Mutations at the interface of an antibody Fv and a response regulator

The target is a response regulator transcription factor from Micrococcales, possibly a single domain of it: MARSRFRWAQALLGAGDRNAAEIEAAQALEEAEAMGAAPLAEAVRALGRRGRLDLPGVRRSTTAVLTEREEEVLLLVAQGLTNRQIGERLFISGKTVSVHVSNVLAKLGASGRAEAVSLAHQRGLLEV

The starting binder is an antibody Fv: VH: QVQLVQSGAEVKKTGSSVKVSCKASGYNINSRAMHWVRQAPGQALEWMGHFRPFLDIAKYNDKFKGRVTLTVDRSMSTAYMELSSLRSEDTAMYYCKTKIFHDDYWGQGTMVTVSS VL: DIVMTQSPDSLAVSLGERATINCKSSQSLYDSIDKVNDLTWYQQKPGQPPKLLIYWASRRASGVPDRFSGSGSGTDFTLTISSLQAEDVAVYYCQNSLTEPYTFGQGTKVEIK

Predicted complex (target, then binder):
């Protein structure tokens, strides 16, 4: 139940149905906590923070706002480009790209490029 | 092949609202901010605000804050600008625009005429 | 808000001659991360949306003829048309692209003398 609700909340959020995603995530969190499934509960909380969902008992974090350049850089990271390739596309140095990537990771609360890419997929940034 | 196509001209009375649409094609509307710019006849360009779909956030020029609402319907690939409590000085051409890398793309404009 | 002031308000120039438009911002437009000046120039002809000419104060947009050049930094910027052509008759706008609100100058109308 809790794991299925979590996956459904992810799908709803990716489809842009934030209200439905919030309902399902709140239920998934409650069920995961009731059964002592700490890893799942944290996964649901992380989804709530990334999706800006208002979940019961979850402290709201101040979400830093990506700049338009940072969103552009995230898009290119998600396409698998290296910092050098991104710099060539945007007419900026690879060092400057590294600063933008670092700021993106910090603002998203992502542990690395892989998690940042996962968030980009969940928000529909990579849809053609 | 990126294209922004706006809804048709509007004639409105003072005190009413207008909602202009901007349908995007040729790129993922979620990947870029959509900006709105207006121009009264014979006047300068005026930035109204932008909507950033990734973060689901709008930013407004304070001149318009409280009267402007910017949204995006992701399933329809369409951005909307709603201006409420219309005044005669809101008579203007309204443009949507986006930037993809170093290229600008503008809608064709929507003339909104406000009369008493 | 960053105030953008253009001069002159209008300019009449003979075909083939140089046109010079100045733009001054009330605050520096230097972006210390990208190390560029976030000043944009637009051309607008009657009945048309604006067309991007110059970004980062000095970089020509795709398809813009090389008679258009931008220069300047910080708070003082210049758009130059080295040899005015008939199709260059338009209104030209500078824009702050550094921070919201992304304000425009009042515009400079360029005409054939």
């Amino acid at each position: 139940m809790a794991r299925s609700r979590f996956r459904w909340a992810q799908a709803l959020l990716g489809a842009g149905d934030r209200n439905a995603a919030e309902i399902e995530a709140a239920q998934a969190l409650e069920e995961a906590e009731a059964m002592g499934a700490a890893p799942l509960a944290e996964a649901v909380r992380a989804l709530g923070r990334r999706g800006r969902l208002d979940l019961p008992g979850v402290r709201r974090s101040t979400t830093a706002v990506l700049t338009e350049r940072e969103e552009e850089v995230l898009l290119l990271v998600a396409q698998g480009l290296t910092n050098r390739q991104i710099g060539e596309r945007l007419f900026i140095s690879g060092k400057t790209v590294s600063v933008h990537v670092s700021n993106v990771l910090a603002k998203l609360g992502a542990s690395g490029r892989a998690e940042a890419v996962s968030l980009a997929h969940q928000r529909g940034l990579l849809e053609v | 092949q990126v294209q922004l196509v706006q809804s048709g001209a509007e004639v409105k009375k003072t005190g009413s609202s207008v909602k202009v649409s901007c349908k995007a094609s040729g790129y993922n509307i979620n990947s870029r901010a959509m900006h709105w710019v207006r121009q009264a006849p014979g006047q300068a360009l005026e930035w109204m605000g932008h909507f950033r779909p990734f973060l689901d956030i709008a930013k407004y020029n304070d001149k318009f804050k409280g009267r402007v609402t910017l949204t995006v319907d992701r399933s329809m690939s369409t951005a909307y600008m709603e201006l409420s409590s219309l005044r005669s000085e809101d008579t203007a051409m309204y443009y949507c625009k986006t930037k993809i890398f170093h290229d600008d793309y503008w809608g064709q404009g929507t003339m909104v005429t406000v009369s008493s | 808000d960053i105030v953008m002031t253009q001069s002159p308000d209008s300019l009449a120039v003979s075909l083939g001659e140089r046109a010079t438009i100045n733009c001054k911002s009330s605050q520096s437009l230097y972006d210390s991360i990208d190390k560029v000046n976030d000043l944009t120039w637009y051309q607008q002809k009657p009945g048309q949306p604006p067309k991007l000419l110059i970004y980062w104060a000095s970089r020509r947009a795709s398809g813009v003829p090389d008679r258009f050049s931008g220069s300047g930094s910080g708070t003082d910027f210049t758009l130059t048309i080295s040899s005015l052509q008939a199709e260059d008759v338009a209104v030209y706008y500078c824009q702050n692209s550094l921070t919201e609100p992304y304000t425009f100058g009042q515009g400079t109308k360029v005409e054939i003398k």

Numbering runs sequentially along each chain. Binder residues are marked VH or VL, and unmarked residues belong to the target. All structures and binding changes here are computer predictions, with nothing measured at the bench.

The site is built from helices and adjoining loops. CDR-H2 covers a largely hydrophobic patch that includes Val65, Leu66, Leu74 and Leu125. CDR-H3 and VL share another, formed by Leu76, Leu90, Phe91 and Ile92. The site also presents the charged Glu68, Arg69, Glu71 and Glu72. Each mutant is made from, and compared with, the best design so far, called the parent sequence.

The first mutant changes VH aspartate 56 to tyrosine and VL tryptophan 56 to isoleucine. The aspartate has no lasting target contact, while the tryptophan, in CDR-L2, lies against Phe91 and Ile92. Predicted binding is weaker, and the parent stays. Neither new residue engages the target. Losing the broad indole ring is the likely cost, although the two mutations are not tested separately.

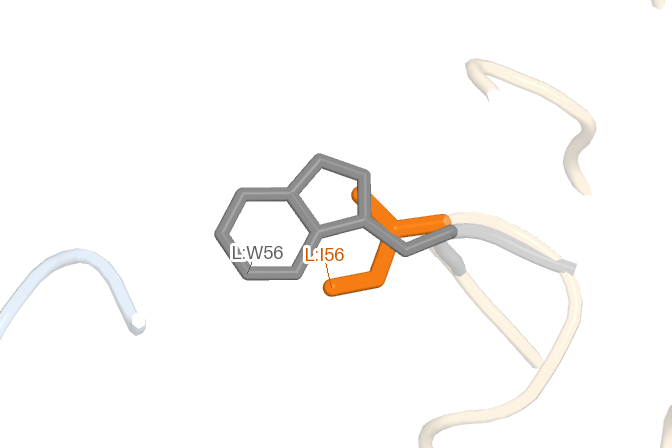
VL tryptophan 56 to isoleucine, with the old side chain gray and the new one orange; target residues, blue in other close-ups, are too distant to appear. The close-ups each come from a single predicted structure, whose polar contacts are dashed; the description keeps to bonds found in a majority of the models.

Next, VH arginine 32 to aspartate is paired with VH phenylalanine 101 to valine. The CDR-H1 arginine only grazes Glu72 and Leu75. The CDR-H3 phenylalanine contacts Leu76, Arg89 and Leu90, and its backbone hydrogen-bonds to Glu72. This mutant ranks far lower and is dropped. Its pose is too uncertain to interpret, but an acid near Glu72 and a smaller hydrophobic side chain could both hurt.

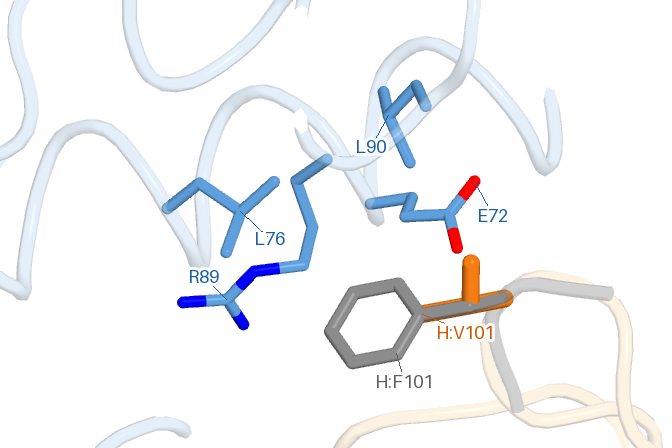
VH phenylalanine 101 to valine, overlaid on the parent's pose beside Glu72, Leu76, Arg89 and Leu90.

VH serine 31 to proline alters a CDR-H1 residue resting on Leu75. Computed binding goes down, so serine stays. Proline still touches Leu75, while VH Leu55 loses Val65. The rigid ring may disturb neighboring loops, but the contacts give no clear explanation.

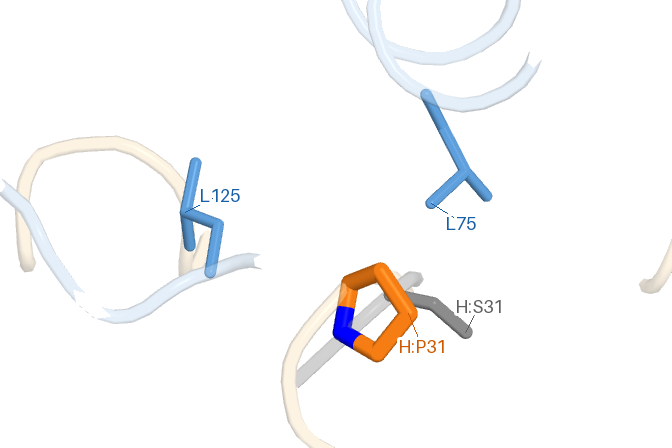
VH serine 31 to proline, with Leu75 and Leu125.

Now consider VH arginine 52 to glutamine with VH histidine 102 to phenylalanine. The CDR-H2 arginine forms a salt bridge with Glu71 and hydrogen bonds to the backbone of Leu66 and Thr67. The CDR-H3 histidine bonds to the Leu90 backbone and touches Phe91. The pair is computed to be favorable, and both mutations enter the parent sequence.

In a shifted pose, glutamine lies against Val65, Leu66 and Glu71, hydrogen-bonding to Glu71 and the Leu66 backbone. Phenylalanine covers Leu90 and Phe91. The VH Ala33 backbone gains a bond to Glu71, while VH His35 loses one to Glu68. A compact amide may fit more closely, and a nonpolar ring suits its hydrophobic neighbors, but neither can be credited alone.

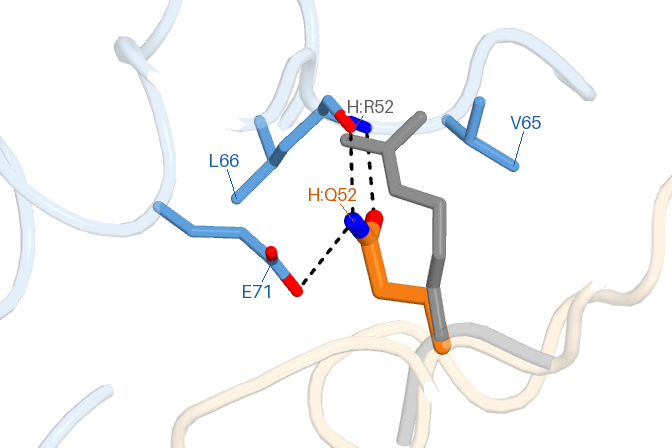
VH arginine 52 to glutamine, with Val65, Leu66 and Glu71.

VH aspartate 103 to alanine removes a CDR-H3 charge that has no regular partner on the target. Predicted binding is essentially unchanged, and the parent is retained. Alanine also stays clear, suggesting that this side chain matters little to the interface.

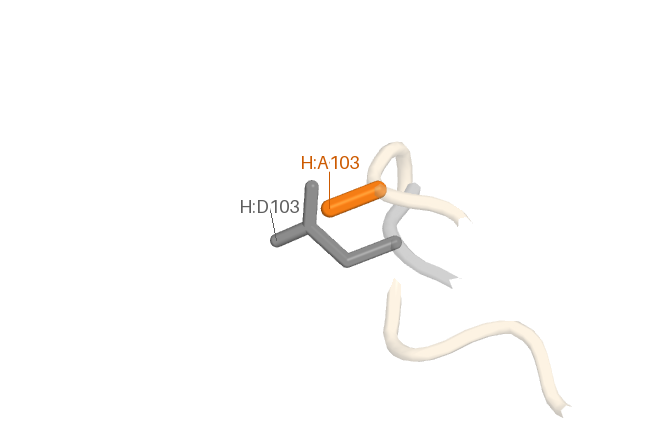
VH aspartate 103 to alanine, with no target residue near enough to show.

Another mutant combines VH phenylalanine 54 to glutamine with VH phenylalanine 101 to leucine. The first ring, in CDR-H2, occupies a pocket of Leu74, Leu108, Leu119, Ala120, Arg123 and Leu125; the second meets Glu72, Leu76 and Leu90. The mutant ranks about level and is not adopted. Glutamine keeps part of the pocket and hydrogen-bonds to Glu71, leucine retains only Glu72, and VH Arg32 gains a salt bridge to Glu72. New polar interactions may offset the lost packing.

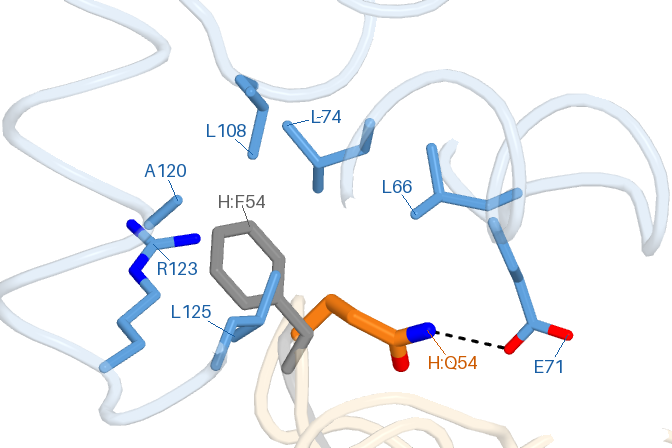
VH phenylalanine 54 to glutamine, among residues including Glu71, Leu74 and Leu125.

VH aspartate 56 to glutamate comes with VH phenylalanine 102 to tyrosine. Of the old residues, only the ring holds onto the target, at Leu90 and Phe91. The mutant is predicted to bind more weakly and is set aside. Glutamate finds no partner, while tyrosine keeps the packing and adds hydrogen bonds to Arg69 and the Leu90 backbone. These contacts do not explain the decline, though stripping water from a hydroxyl can cost more than its bonds repay.

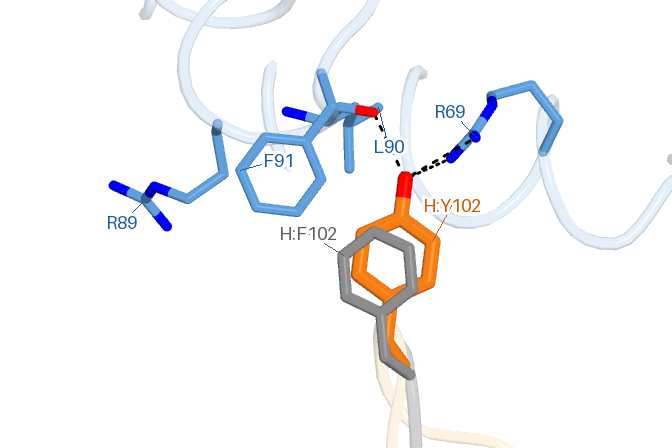
VH phenylalanine 102 to tyrosine, with Arg69, Arg89, Leu90 and Phe91.

VH phenylalanine 54 to tyrosine and VH aspartate 56 to serine change the ring in the Leu74 pocket and its noncontacting neighbor. Computed binding holds steady, and the parent stands. Tyrosine fills much the same space and bonds to the Ala120 backbone, but its own backbone bond to Arg123 is lost. Serine remains off the target. The pocket appears to tolerate a hydroxyl.

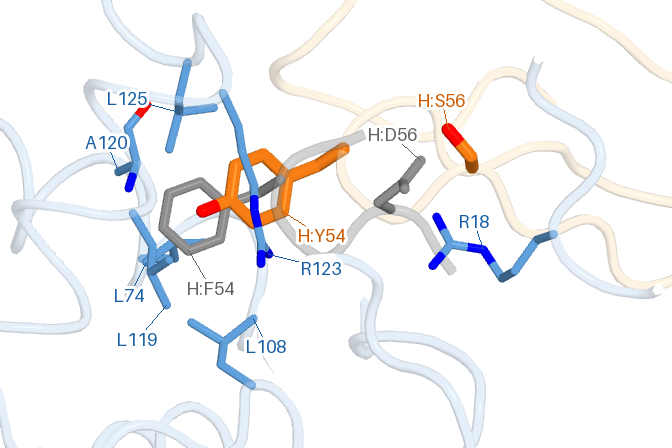
VH phenylalanine 54 to tyrosine and aspartate 56 to serine, with residues including Leu74, Ala120 and Arg123.

Within CDR-H2, VH glutamine 52 to tryptophan is combined with VH leucine 55 to glutamate. Both old residues touch Val65 and Leu66, and the glutamine hydrogen-bonds to Leu66 and Glu71. The combination is computed to be unfavorable and is discarded. The pose moves, both positions lose Val65, and VH Lys99 loses its salt bridge to Glu68. Glutamate bonds to the Leu66 backbone, but tryptophan makes neither of glutamine's bonds. Added bulk, or charge on a hydrophobic patch, could be responsible.

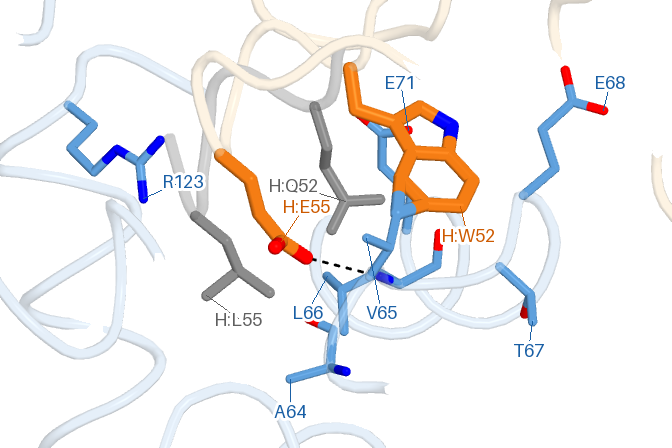
VH glutamine 52 to tryptophan and leucine 55 to glutamate, near Val65, Leu66, Glu68 and Glu71.

VH asparagine 30 to isoleucine replaces a CDR-H1 residue that hydrogen-bonds to the Gly124 backbone. Predicted binding is stronger, and this mutant becomes the parent sequence. Isoleucine only brushes Arg123 and Leu125. Elsewhere, VH Arg32 reaches Glu71, and the VH Leu55 backbone bonds to the target's Arg52. The benefit may be indirect, since isoleucine's own contacts hardly account for it.

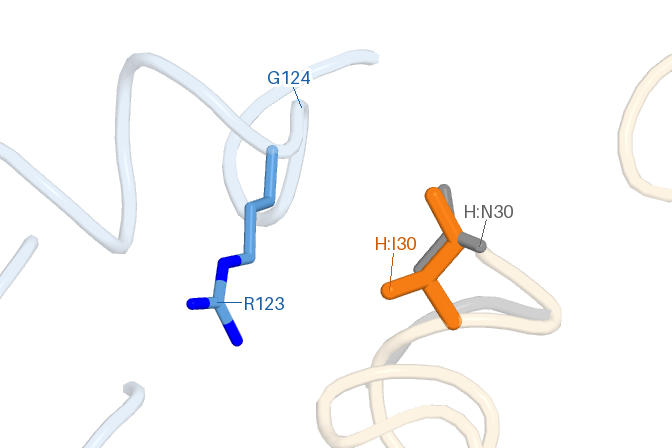
VH asparagine 30 to isoleucine, with Arg123 and Gly124.

VH leucine 55 to arginine puts a charge where the parent touches Val65, Leu66 and Leu108. The ranking scarcely moves, so leucine remains. Arginine bonds to the backbones of Thr62, Ala64 and Lys107, but gives up Val65 and approaches the target's positively charged Arg52. Gains and penalties plausibly cancel.

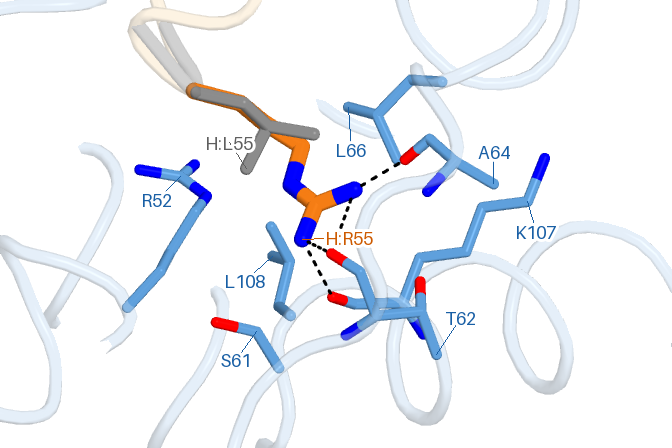
VH leucine 55 to arginine, with target residues including Arg52, Thr62, Ala64 and Lys107.

VH glutamine 52 to phenylalanine, made alone, replaces the amide bonded to Glu71 and the Leu66 backbone. Computed binding goes down sharply, and glutamine is kept. The ring settles against Glu71, Leu74 and Leu75 in an altered pose, and VH Asn28 loses its bonds to the backbone of Leu125 and Glu127. Together with the tryptophan mutant, this suggests that the position needs hydrogen bonding without aromatic bulk.

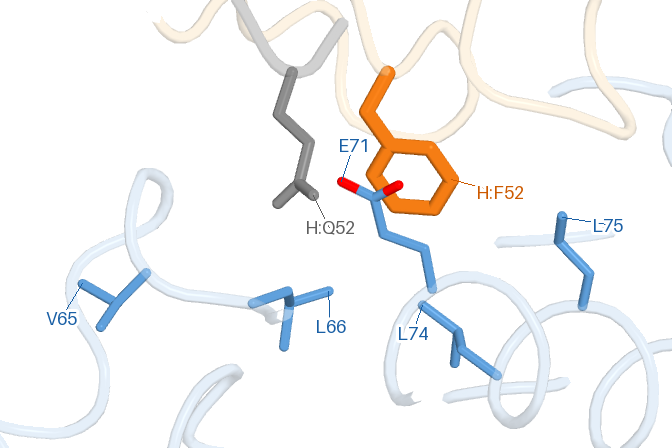
VH glutamine 52 to phenylalanine, with Val65, Leu66, Glu71, Leu74 and Leu75.

In CDR-L1, VL isoleucine 33 to tryptophan accompanies VL aspartate 34 to glutamate. The isoleucine touches Val99 and His100; the aspartate pairs with Arg69, bonds to His100 and contacts Ile92. The mutant ranks lower, and neither mutation is kept. Tryptophan reaches the target's Arg59, Val99 and Asn103 but leaves His100, while glutamate preserves both polar interactions but leaves Ile92. The larger side chains may fit this surface less well.

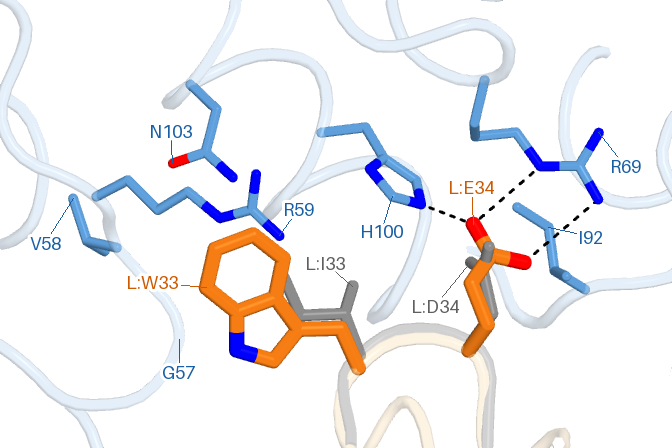
VL isoleucine 33 to tryptophan and aspartate 34 to glutamate, near the target's Arg59, Arg69, Ile92, His100 and Asn103.

VH phenylalanine 54 to methionine and VH phenylalanine 102 to tryptophan alter the rings in the Leu74 pocket and against Leu90 and Phe91, respectively. Weaker binding is predicted, leaving the parent in place. Methionine no longer reaches Leu108 or Leu119, and tryptophan finds no new partners. Unlike glutamine at VH 54, methionine adds no hydrogen bond to offset lost packing, which may matter, though tryptophan could share the blame.

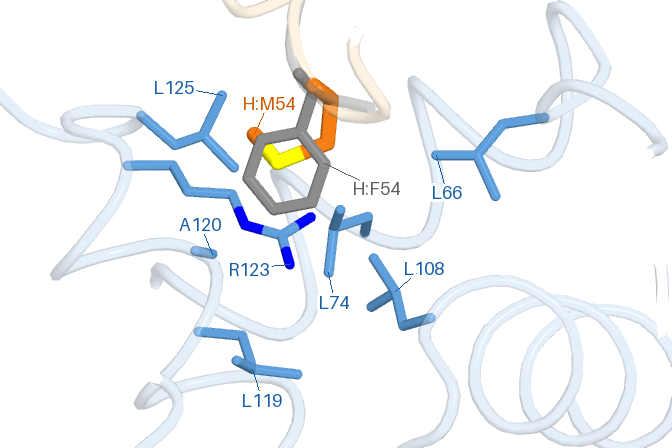
VH phenylalanine 54 to methionine, among residues including Leu74, Leu108 and Leu119.

VH histidine 50 to tyrosine and VH isoleucine 57 to alanine both lie in CDR-H2. The histidine scarcely reaches Val65, whereas the isoleucine rests against it. The mutant is predicted to bind more tightly and becomes the parent sequence. Tyrosine takes over the Val65 contact, alanine only skims Ala64 and Val65, and VL Arg59 gains contact with Phe91. Moving bulk between the two positions may seat the loop better; their separate contributions are unknown.

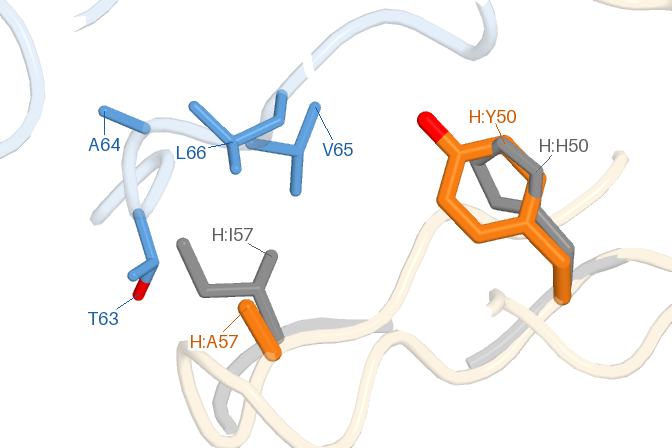
VH histidine 50 to tyrosine and isoleucine 57 to alanine, with Thr63, Ala64, Val65 and Leu66.

VH phenylalanine 54 to tryptophan is tried with VL aspartate 31 to valine. The phenylalanine fills its pocket and bonds through its backbone to Arg123, while the CDR-L1 aspartate has no persistent contact. Predicted binding is much weaker, and the mutant is dropped. Tryptophan gains Leu66 and a bond to Glu71 but loses Leu108 and the Arg123 bond, and VH Gln52 stops packing against Glu71. The indole may be too large, although valine, still off the target, could affect its own loop.

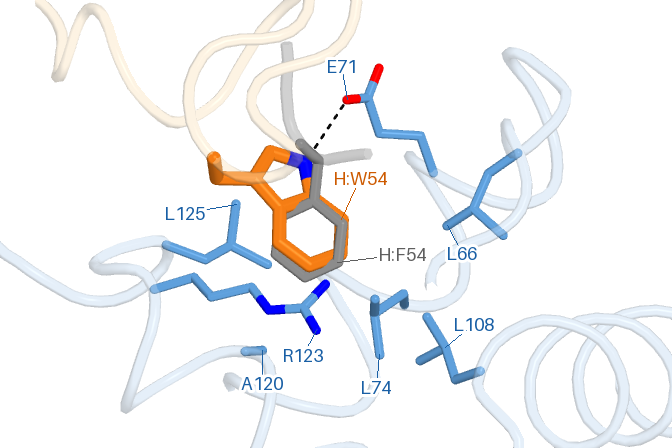
VH phenylalanine 54 to tryptophan, among residues including Glu71, Leu108 and Arg123.

The best design ranks far higher than the start and has a confidently predicted interface. Its mutations are all in VH: asparagine 30 to isoleucine, histidine 50 to tyrosine, arginine 52 to glutamine, isoleucine 57 to alanine and histidine 102 to phenylalanine.

Its sequence is: VH: QVQLVQSGAEVKKTGSSVKVSCKASGYNIISRAMHWVRQAPGQALEWMGYFQPFLDAAKYNDKFKGRVTLTVDRSMSTAYMELSSLRSEDTAMYYCKTKIFFDDYWGQGTMVTVSS VL: DIVMTQSPDSLAVSLGERATINCKSSQSLYDSIDKVNDLTWYQQKPGQPPKLLIYWASRRASGVPDRFSGSGSGTDFTLTISSLQAEDVAVYYCQNSLTEPYTFGQGTKVEIK

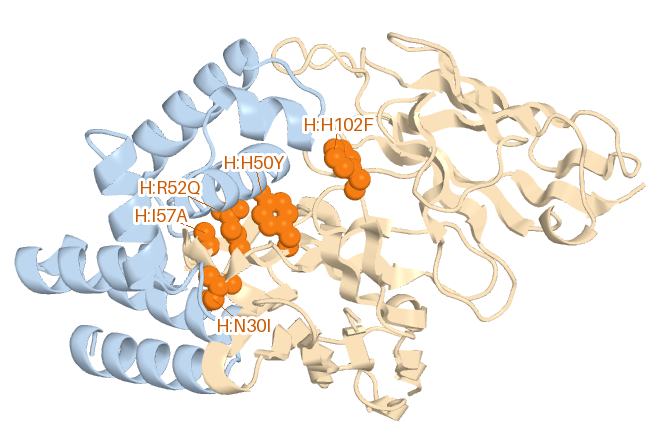
The final complex, with the target pale blue, the binder pale orange and side chains that differ from the start as orange spheres.

Against this target, the predictions favor covering both hydrophobic patches while keeping a compact polar residue, glutamine, at VH 52 to bond with Glu71 and the Leu66 backbone. Around Val65 they favor VH Leu55 and the pairing of VH Tyr50 with VH Ala57, and in CDR-H1 they prefer VH Ile30. Phenylalanine suits VH 54 in the Leu74 pocket, with tyrosine and glutamine tolerated in double mutants. VH Phe101, VH Phe102 and VL Trp56 cover the Leu90 and Phe91 patch, while VH Lys99 and VL Asp34 supply countercharges for Glu68 and Arg69.

The clearest thing to avoid is an aromatic ring at VH 52. Proline at VH 31 is also disfavored. On the less certain evidence of double mutants, the predictions discourage tryptophan or methionine at VH 54, acids at VH 32 or 55, larger side chains at VH 102 or VL 33 and 34, and shrinking VH Phe101 to valine or VL Trp56 to isoleucine. Extra hydrogen bonds alone do not reliably strengthen predicted binding.